Designing a minibinder against Mini-ribonuclease 3

The target is Mini-ribonuclease 3 from Bacillota, and the sequence used may cover just one domain of it.

Target sequence: MNESGNVLAFIGDAVLSLQVREYLVSKGVSQLSRLQQQSTRFVSASAQAEFMVSLIESDLLNETEVNVYKRGRNAKSKSVAKNADVITYRIATGFEALWGYLYLEGHHKRLDQLWSEFIKKVESQ

The site is mostly helical. It has a nonpolar patch, including target V53, I56, V66, Y69, I87 and I91, bordered by acidic E57, D59 and E63 and by basic K70, R73 and R90.

The starting design is a helical minibinder of 66 residues: NLENMSKKEKKMELLYRIFAVELKMYSKDPEEKKKARELFEEIVKLTKEFVPDDPELLELIKEHQQ

The two are predicted to dock like this:
Amino acid sequence: MNESGNVLAFIGDAVLSLQVREYLVSKGVSQLSRLQQQSTRFVSASAQAEFMVSLIESDLLNETEVNVYKRGRNAKSKSVAKNADVITYRIATGFEALWGYLYLEGHHKRLDQLWSEFIKKVESQ
Amino acid sequence: NLENMSKKEKKMELLYRIFAVELKMYSKDPEEKKKARELFEEIVKLTKEFVPDDPELLELIKEHQQ
Repeated sequence: MNESGNVLAFIGDAVLSLQVREYLVSKGVSQLSRLQQQSTRFVSASAQAEFMVSLIESDLLNETEVNVYKRGRNAKSKSVAKNADVITYRIATGFEALWGYLYLEGHHKRLDQLWSEFIKKVESQ
Repeated sequence: NLENMSKKEKKMELLYRIFAVELKMYSKDPEEKKKARELFEEIVKLTKEFVPDDPELLELIKEHQQ
């Protein structure tokens, strides 16, 4: 896949959002305000960044996946990271790029595997 | 062990280590932040020793040294 990190993240944002919405509806959440409230636990930049770091710390990513993460993380690579918000956003963008890559390349089994770990992490909080 | 890796492998390992500590280097928890920054300084030292001229590593390191 030769798409830019920003394009991959654009796709990954949608894929993750759909997965989260389907998950919450499957658990019986029916009120829109509760859907929106519950969704934040999963799609926030903080949740994405924390999960991404846990994958890195657990040595679960192959070289291709790390390189895709890097492309998204570095999509705006010229700025200096001065605070937690900047670095959180960059890591989250890398996570979304990985998600978009896995989706577009048809790596659905891998995407499902990582999705299961993501849900476990968010629900354990 | 970095010493036994190819130059490409050393680069990937050091990138991976930086990615692992990046978020915690800006933690609101002083002890977590201190520990992460100490790990980062060791990564900088290893980069200078084993892969001193890699522009991607240097740019990534520079991002966090201000």

All structures and binding effects described here come from computation rather than measurement.

1. The step pairs K8I and L60M. Binder K8, in helix 1, forms a salt bridge with target E63, and L60, in helix 3, grazes target R73. In simulations of the complex, the variant is predicted to bind far less favorably than the starting design. It has no reliable placement on the target. The loss of a charge pair is a plausible cause, though the two mutations cannot be separated.

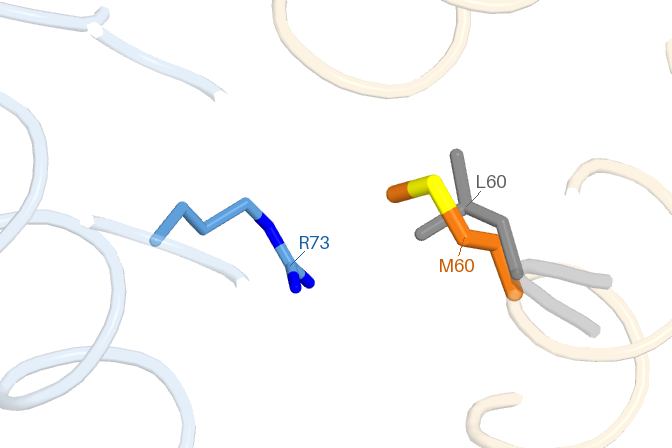
L60M beside target R73, with the old side chain in gray, the new one in orange and target residues in blue. Here and below, any dashes link polar atoms that lie close in one sampled model; the description keeps to bonds found in a majority of the models.

2. L15I and E22D both fall in helix 1. Binder L15 brushes target K70, while E22 pairs with target R73 and rests against I87. Computed against the starting design, the outcome is strongly negative for binding. No dependable binding mode emerges. Aspartate keeps the charge but is a carbon shorter, so it may reach R73 poorly.

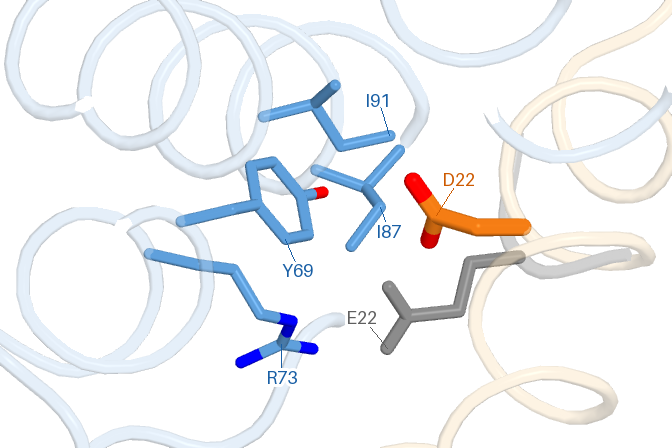
Overlay of E22D near target Y69, R73, I87 and I91.

3. The binder is changed by E22D and E56Q, at glutamates that form salt bridges with target R73 and K70, respectively. What follows is a large predicted impairment. The geometry of the complex is uncertain. Shortening one acid and neutralizing the other may loosen the hold on the site's basic edge.

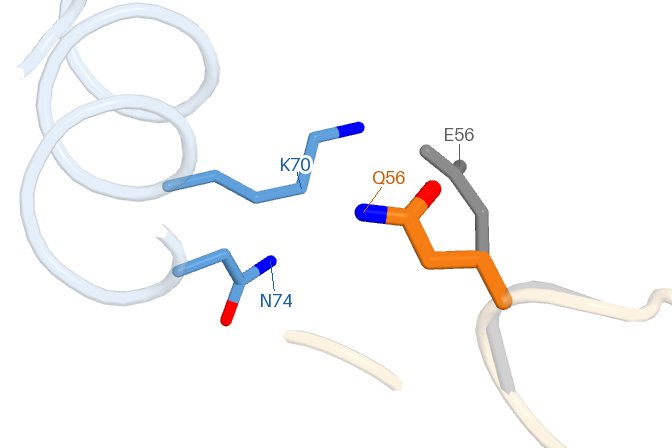
Overlay of E56Q near target K70 and N74.

4. F19Q replaces a ring that lies against target I56, Y69, K70 and R73, and E56L removes the partner of target K70. With both introduced, predicted affinity falls sharply. The binder cannot be placed with confidence. Glutamine is probably a poor substitute for an aromatic ring on this surface, and leucine cannot form a salt bridge.

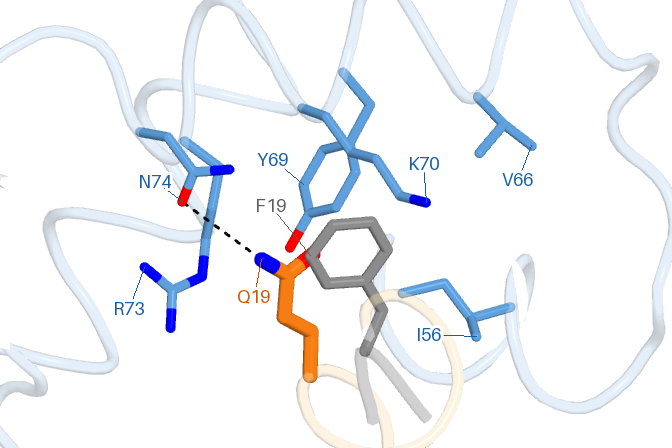
F19Q among target I56, Y69, K70 and R73.

5. The mutations are Y16K and H64N. Binder Y16 lies against target I56, D59 and V66 and hydrogen-bonds to the backbone of I56 and D59, while H64 touches target I87. In simulations, the variant is predicted to bind more favorably than the starting design, and it becomes the best design so far. K16 forms a salt bridge with target D59 and still meets V66. N64 only skims target R73, and binder E63 loses a backbone hydrogen bond with target A81. The new charge pair may outweigh the lost contacts, although H64N could also contribute.

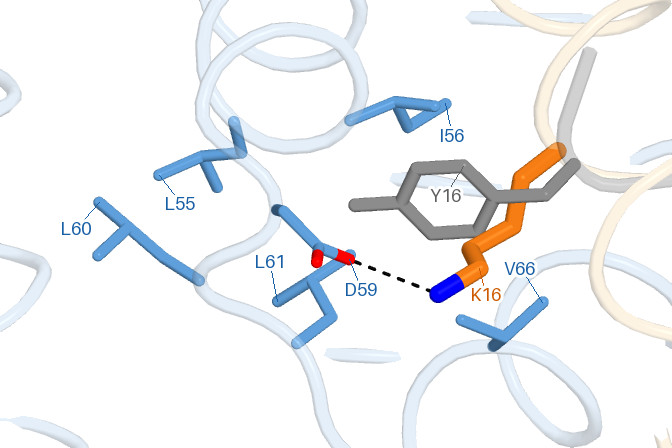
Y16K near target I56, D59 and V66.

6. Y26Q comes with L58Q. Binder Y26 sits against target N83, A84 and I87, whereas L58 has no lasting contact with the target. Computed against the best design so far, the outcome is positive for binding, and both mutations are carried forward alongside Y16K and H64N. Q26 keeps the contacts with A84 and I87, and Q58 stays off the interface. The contacts do not explain the gain.

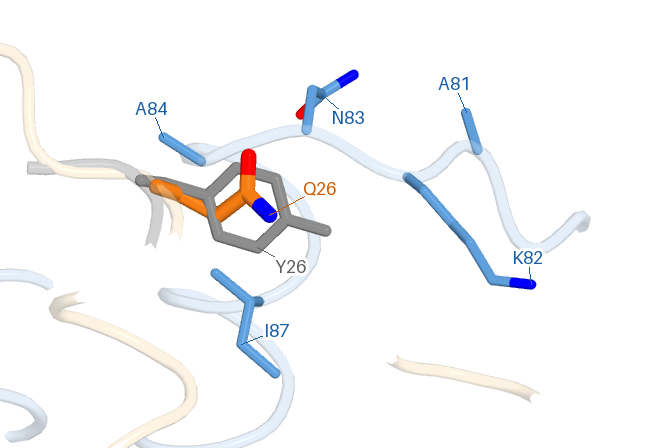
Y26Q near target N83, A84 and I87.

7. The binder is changed by F19Y and T47I. F19 nestles among target I56, Y69, K70 and R73, and T47, in helix 2, makes no regular target contact. Modelled binding is severely impaired. No trustworthy complex results. The added hydroxyl may be hard to accommodate, or T47I may disturb the binder's own fold.

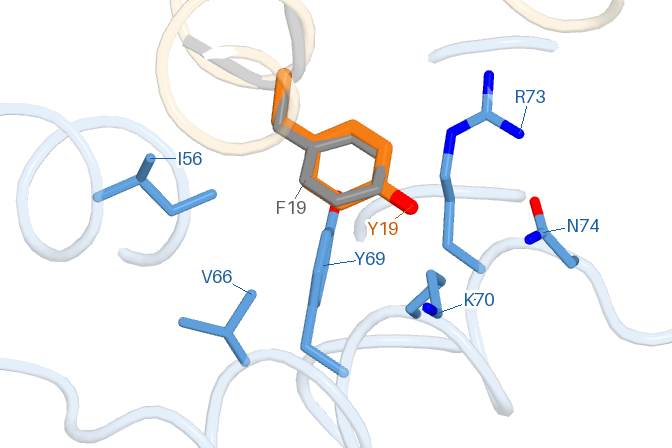
Overlay of F19Y among target I56, Y69, K70 and R73.

8. A20Q and L23W enlarge two side chains of helix 1. Binder A20 lightly touches target V53, I56 and E57, and L23 fits against target A49, V53 and I91. With these introduced, predicted affinity drops steeply. The binder sits differently: Q20 meets target N83, and W23 hydrogen-bonds to the backbone of target V80 while contacting V80, K82, N83 and V86. The shift suggests that the original arrangement lacks room for the added bulk.

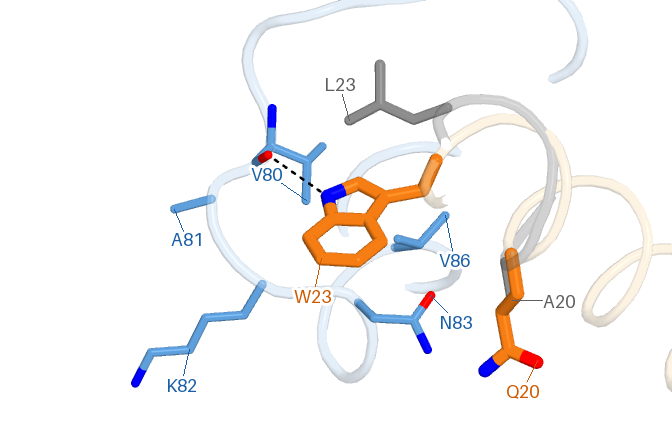
Overlay of L23W and A20Q with target V80, K82, N83 and V86.

9. The step combines L15A and K24E. Binder L15 has marginal contact with target K70, and K24 forms a salt bridge with target E57. The simulated variant is expected to bind far less favorably than the best design so far. Its position on the target is unresolved. Repulsion between E24 and target E57 is a likely factor, and the smaller alanine may also cost some packing.

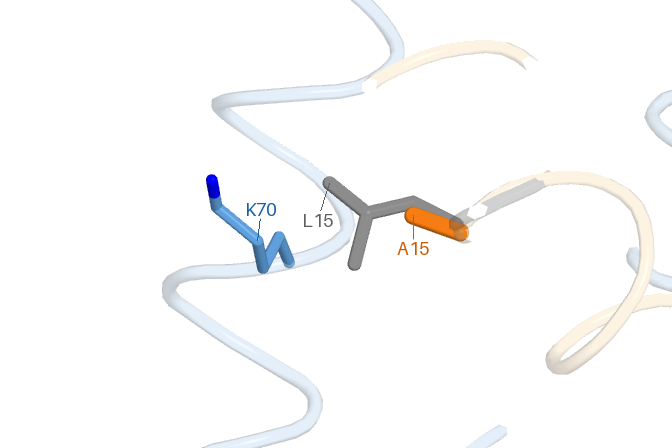
Overlay of L15A beside target K70.

10. E22A and E63M replace two binder acids. E22 pairs with target R73, while binder E63 pairs with target R73 and R90 and makes a backbone hydrogen bond to K82. The computed outcome, relative to the best design so far, is heavily negative for binding. There is no credible arrangement from which to read new contacts. Neither replacement is charged, which presumably leaves the arginines without partners.

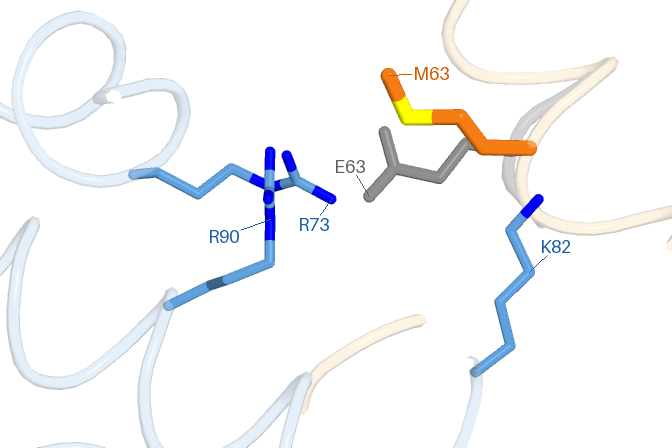
Overlay of binder E63M near target R73, K82 and R90.

11. The same binder glutamates, which share target R73, are changed by E22I and E63K. A large loss of binding is predicted. Again no clear complex emerges. Isoleucine cannot pair with arginine, and lysine would bring a like charge toward target R73 and R90, probably adding repulsion.

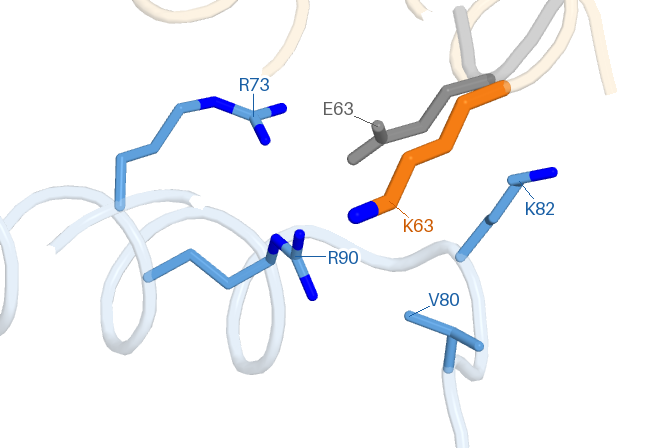
Overlay of binder E63K near target R73, V80, K82 and R90.

12. K24H alters the partner of target E57, and Q66N shortens the binder's C-terminal residue, which leans on target K82. With the pair introduced, expected affinity falls a long way. The binder adopts another orientation, in which H24 just reaches target N83 and N66 has no persistent contact. Histidine is shorter than lysine and mostly neutral, so it may be unable to sustain the link to E57.

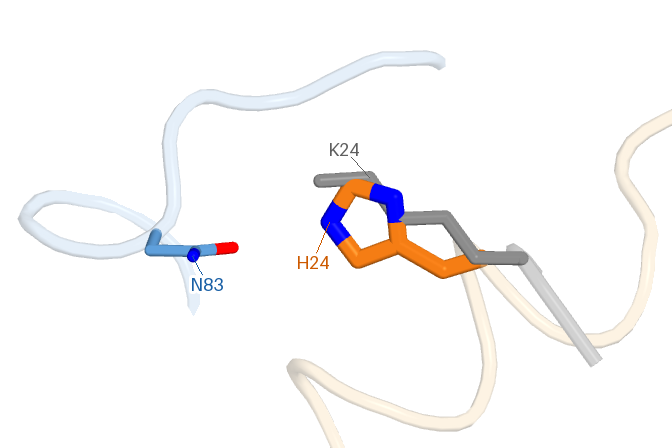
Overlay of K24H with target N83.

13. L23W is now paired with K35R. Binder L23 contacts target A49, V53 and I91, and K35, in helix 2, is off the interface. In simulations, this variant is predicted to bind much less favorably than the best design so far. It finds no well-defined position. Because K35R is conservative and step 8 also contains L23W, the bulk of tryptophan is the likelier cause, though it is not tested alone.

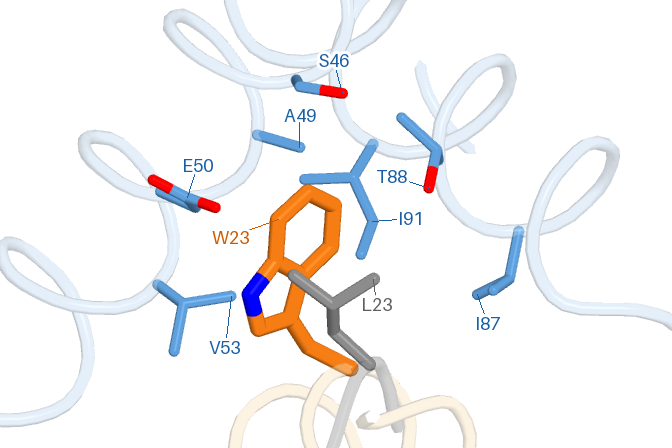
Overlay of L23W among target A49, E50, V53 and I91.

14. The mutations are Q26K and L46D. Binder Q26 rests on target A84 and I87, while L46, in helix 2, has no sustained target contact. Computed against the best design so far, the result is strongly negative for binding. The model is too uncertain to assign contacts. Aspartate in place of a helical leucine may destabilize the binder, and lysine may suit the nonpolar A84 and I87 poorly.

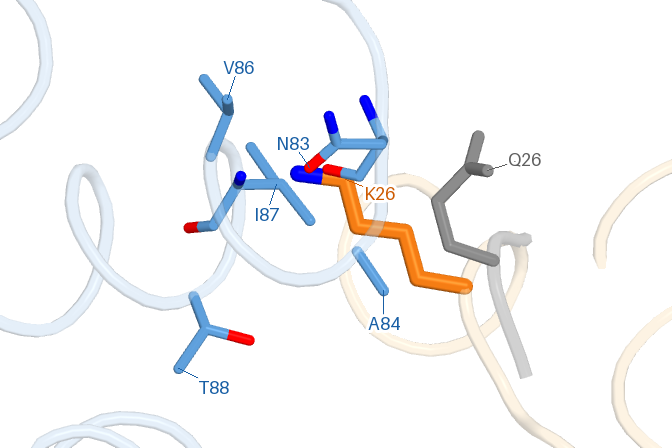
Overlay of Q26K near target N83, A84 and I87.

15. The binder is changed by E22R, at the salt bridge with target R73, and Q66R, at the contact with target K82. What follows is a major impairment of modelled binding. No convincing placement is found. Each new arginine would face a basic target residue, so repulsion is a reasonable explanation.

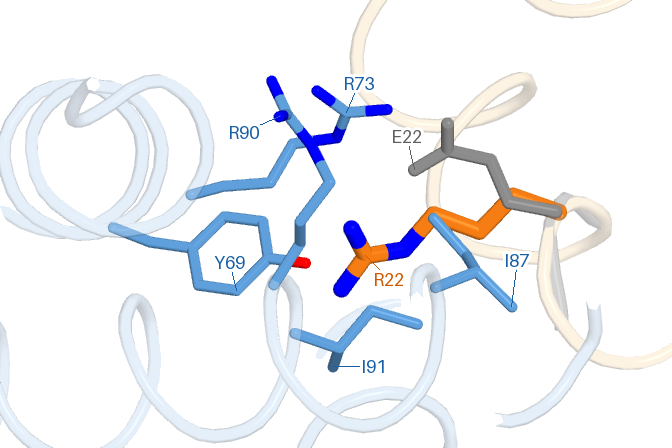
Overlay of E22R near target Y69, R73, I87 and R90.

16. F19Y is combined with E63Q. Binder F19 lies against target I56, Y69, K70 and R73, and binder E63 engages target R73, R90 and K82. With these introduced, predicted affinity falls greatly. Y19 keeps the same neighbors as phenylalanine, but Q63 makes only a hydrogen bond to R73. The lost salt bridges are the visible suspect, yet the tyrosine hydroxyl, also present in step 7, may carry its own cost.

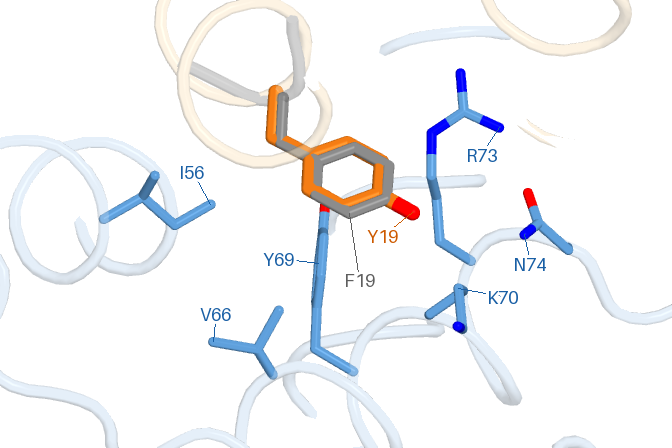
F19Y among target I56, Y69, K70 and R73.

The best design overall is the one from step 6, carrying Y16K, Y26Q, L58Q and H64N. It is predicted to bind far better than the starting design, and its interface is modelled with confidence.

Final sequence: NLENMSKKEKKMELLKRIFAVELKMQSKDPEEKKKARELFEEIVKLTKEFVPDDPELQELIKENQQ

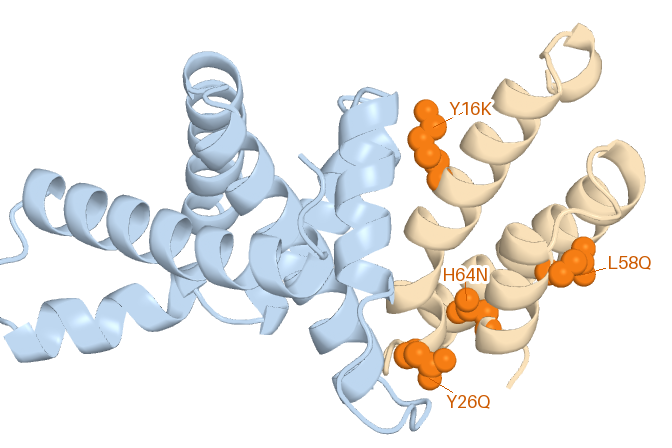
The whole final complex, with the target in pale blue, the binder in pale orange and the side chains that differ from the start as orange spheres.

The predictions favor a binder whose helix 1 covers the nonpolar patch, with M12 on target V66, F19 against I56 and Y69, and L23 against A49, V53 and I91. Position 26 need not be aromatic, since glutamine serves against target A84 and I87. Around this core they favor complementary charges: binder K8, K16 and K24 meet target E63, D59 and E57, respectively, and binder E22, E56 and E63 meet the basic cluster of target K70, R73 and R90.

Because the mutations come in pairs, advice on any single position is an inference. With that limit, the predictions argue against shortening, neutralizing or reversing the charged side chains, adding polarity at 19, placing a bulky ring at 23, or assuming that helix 2 can be changed freely because it lies off the interface.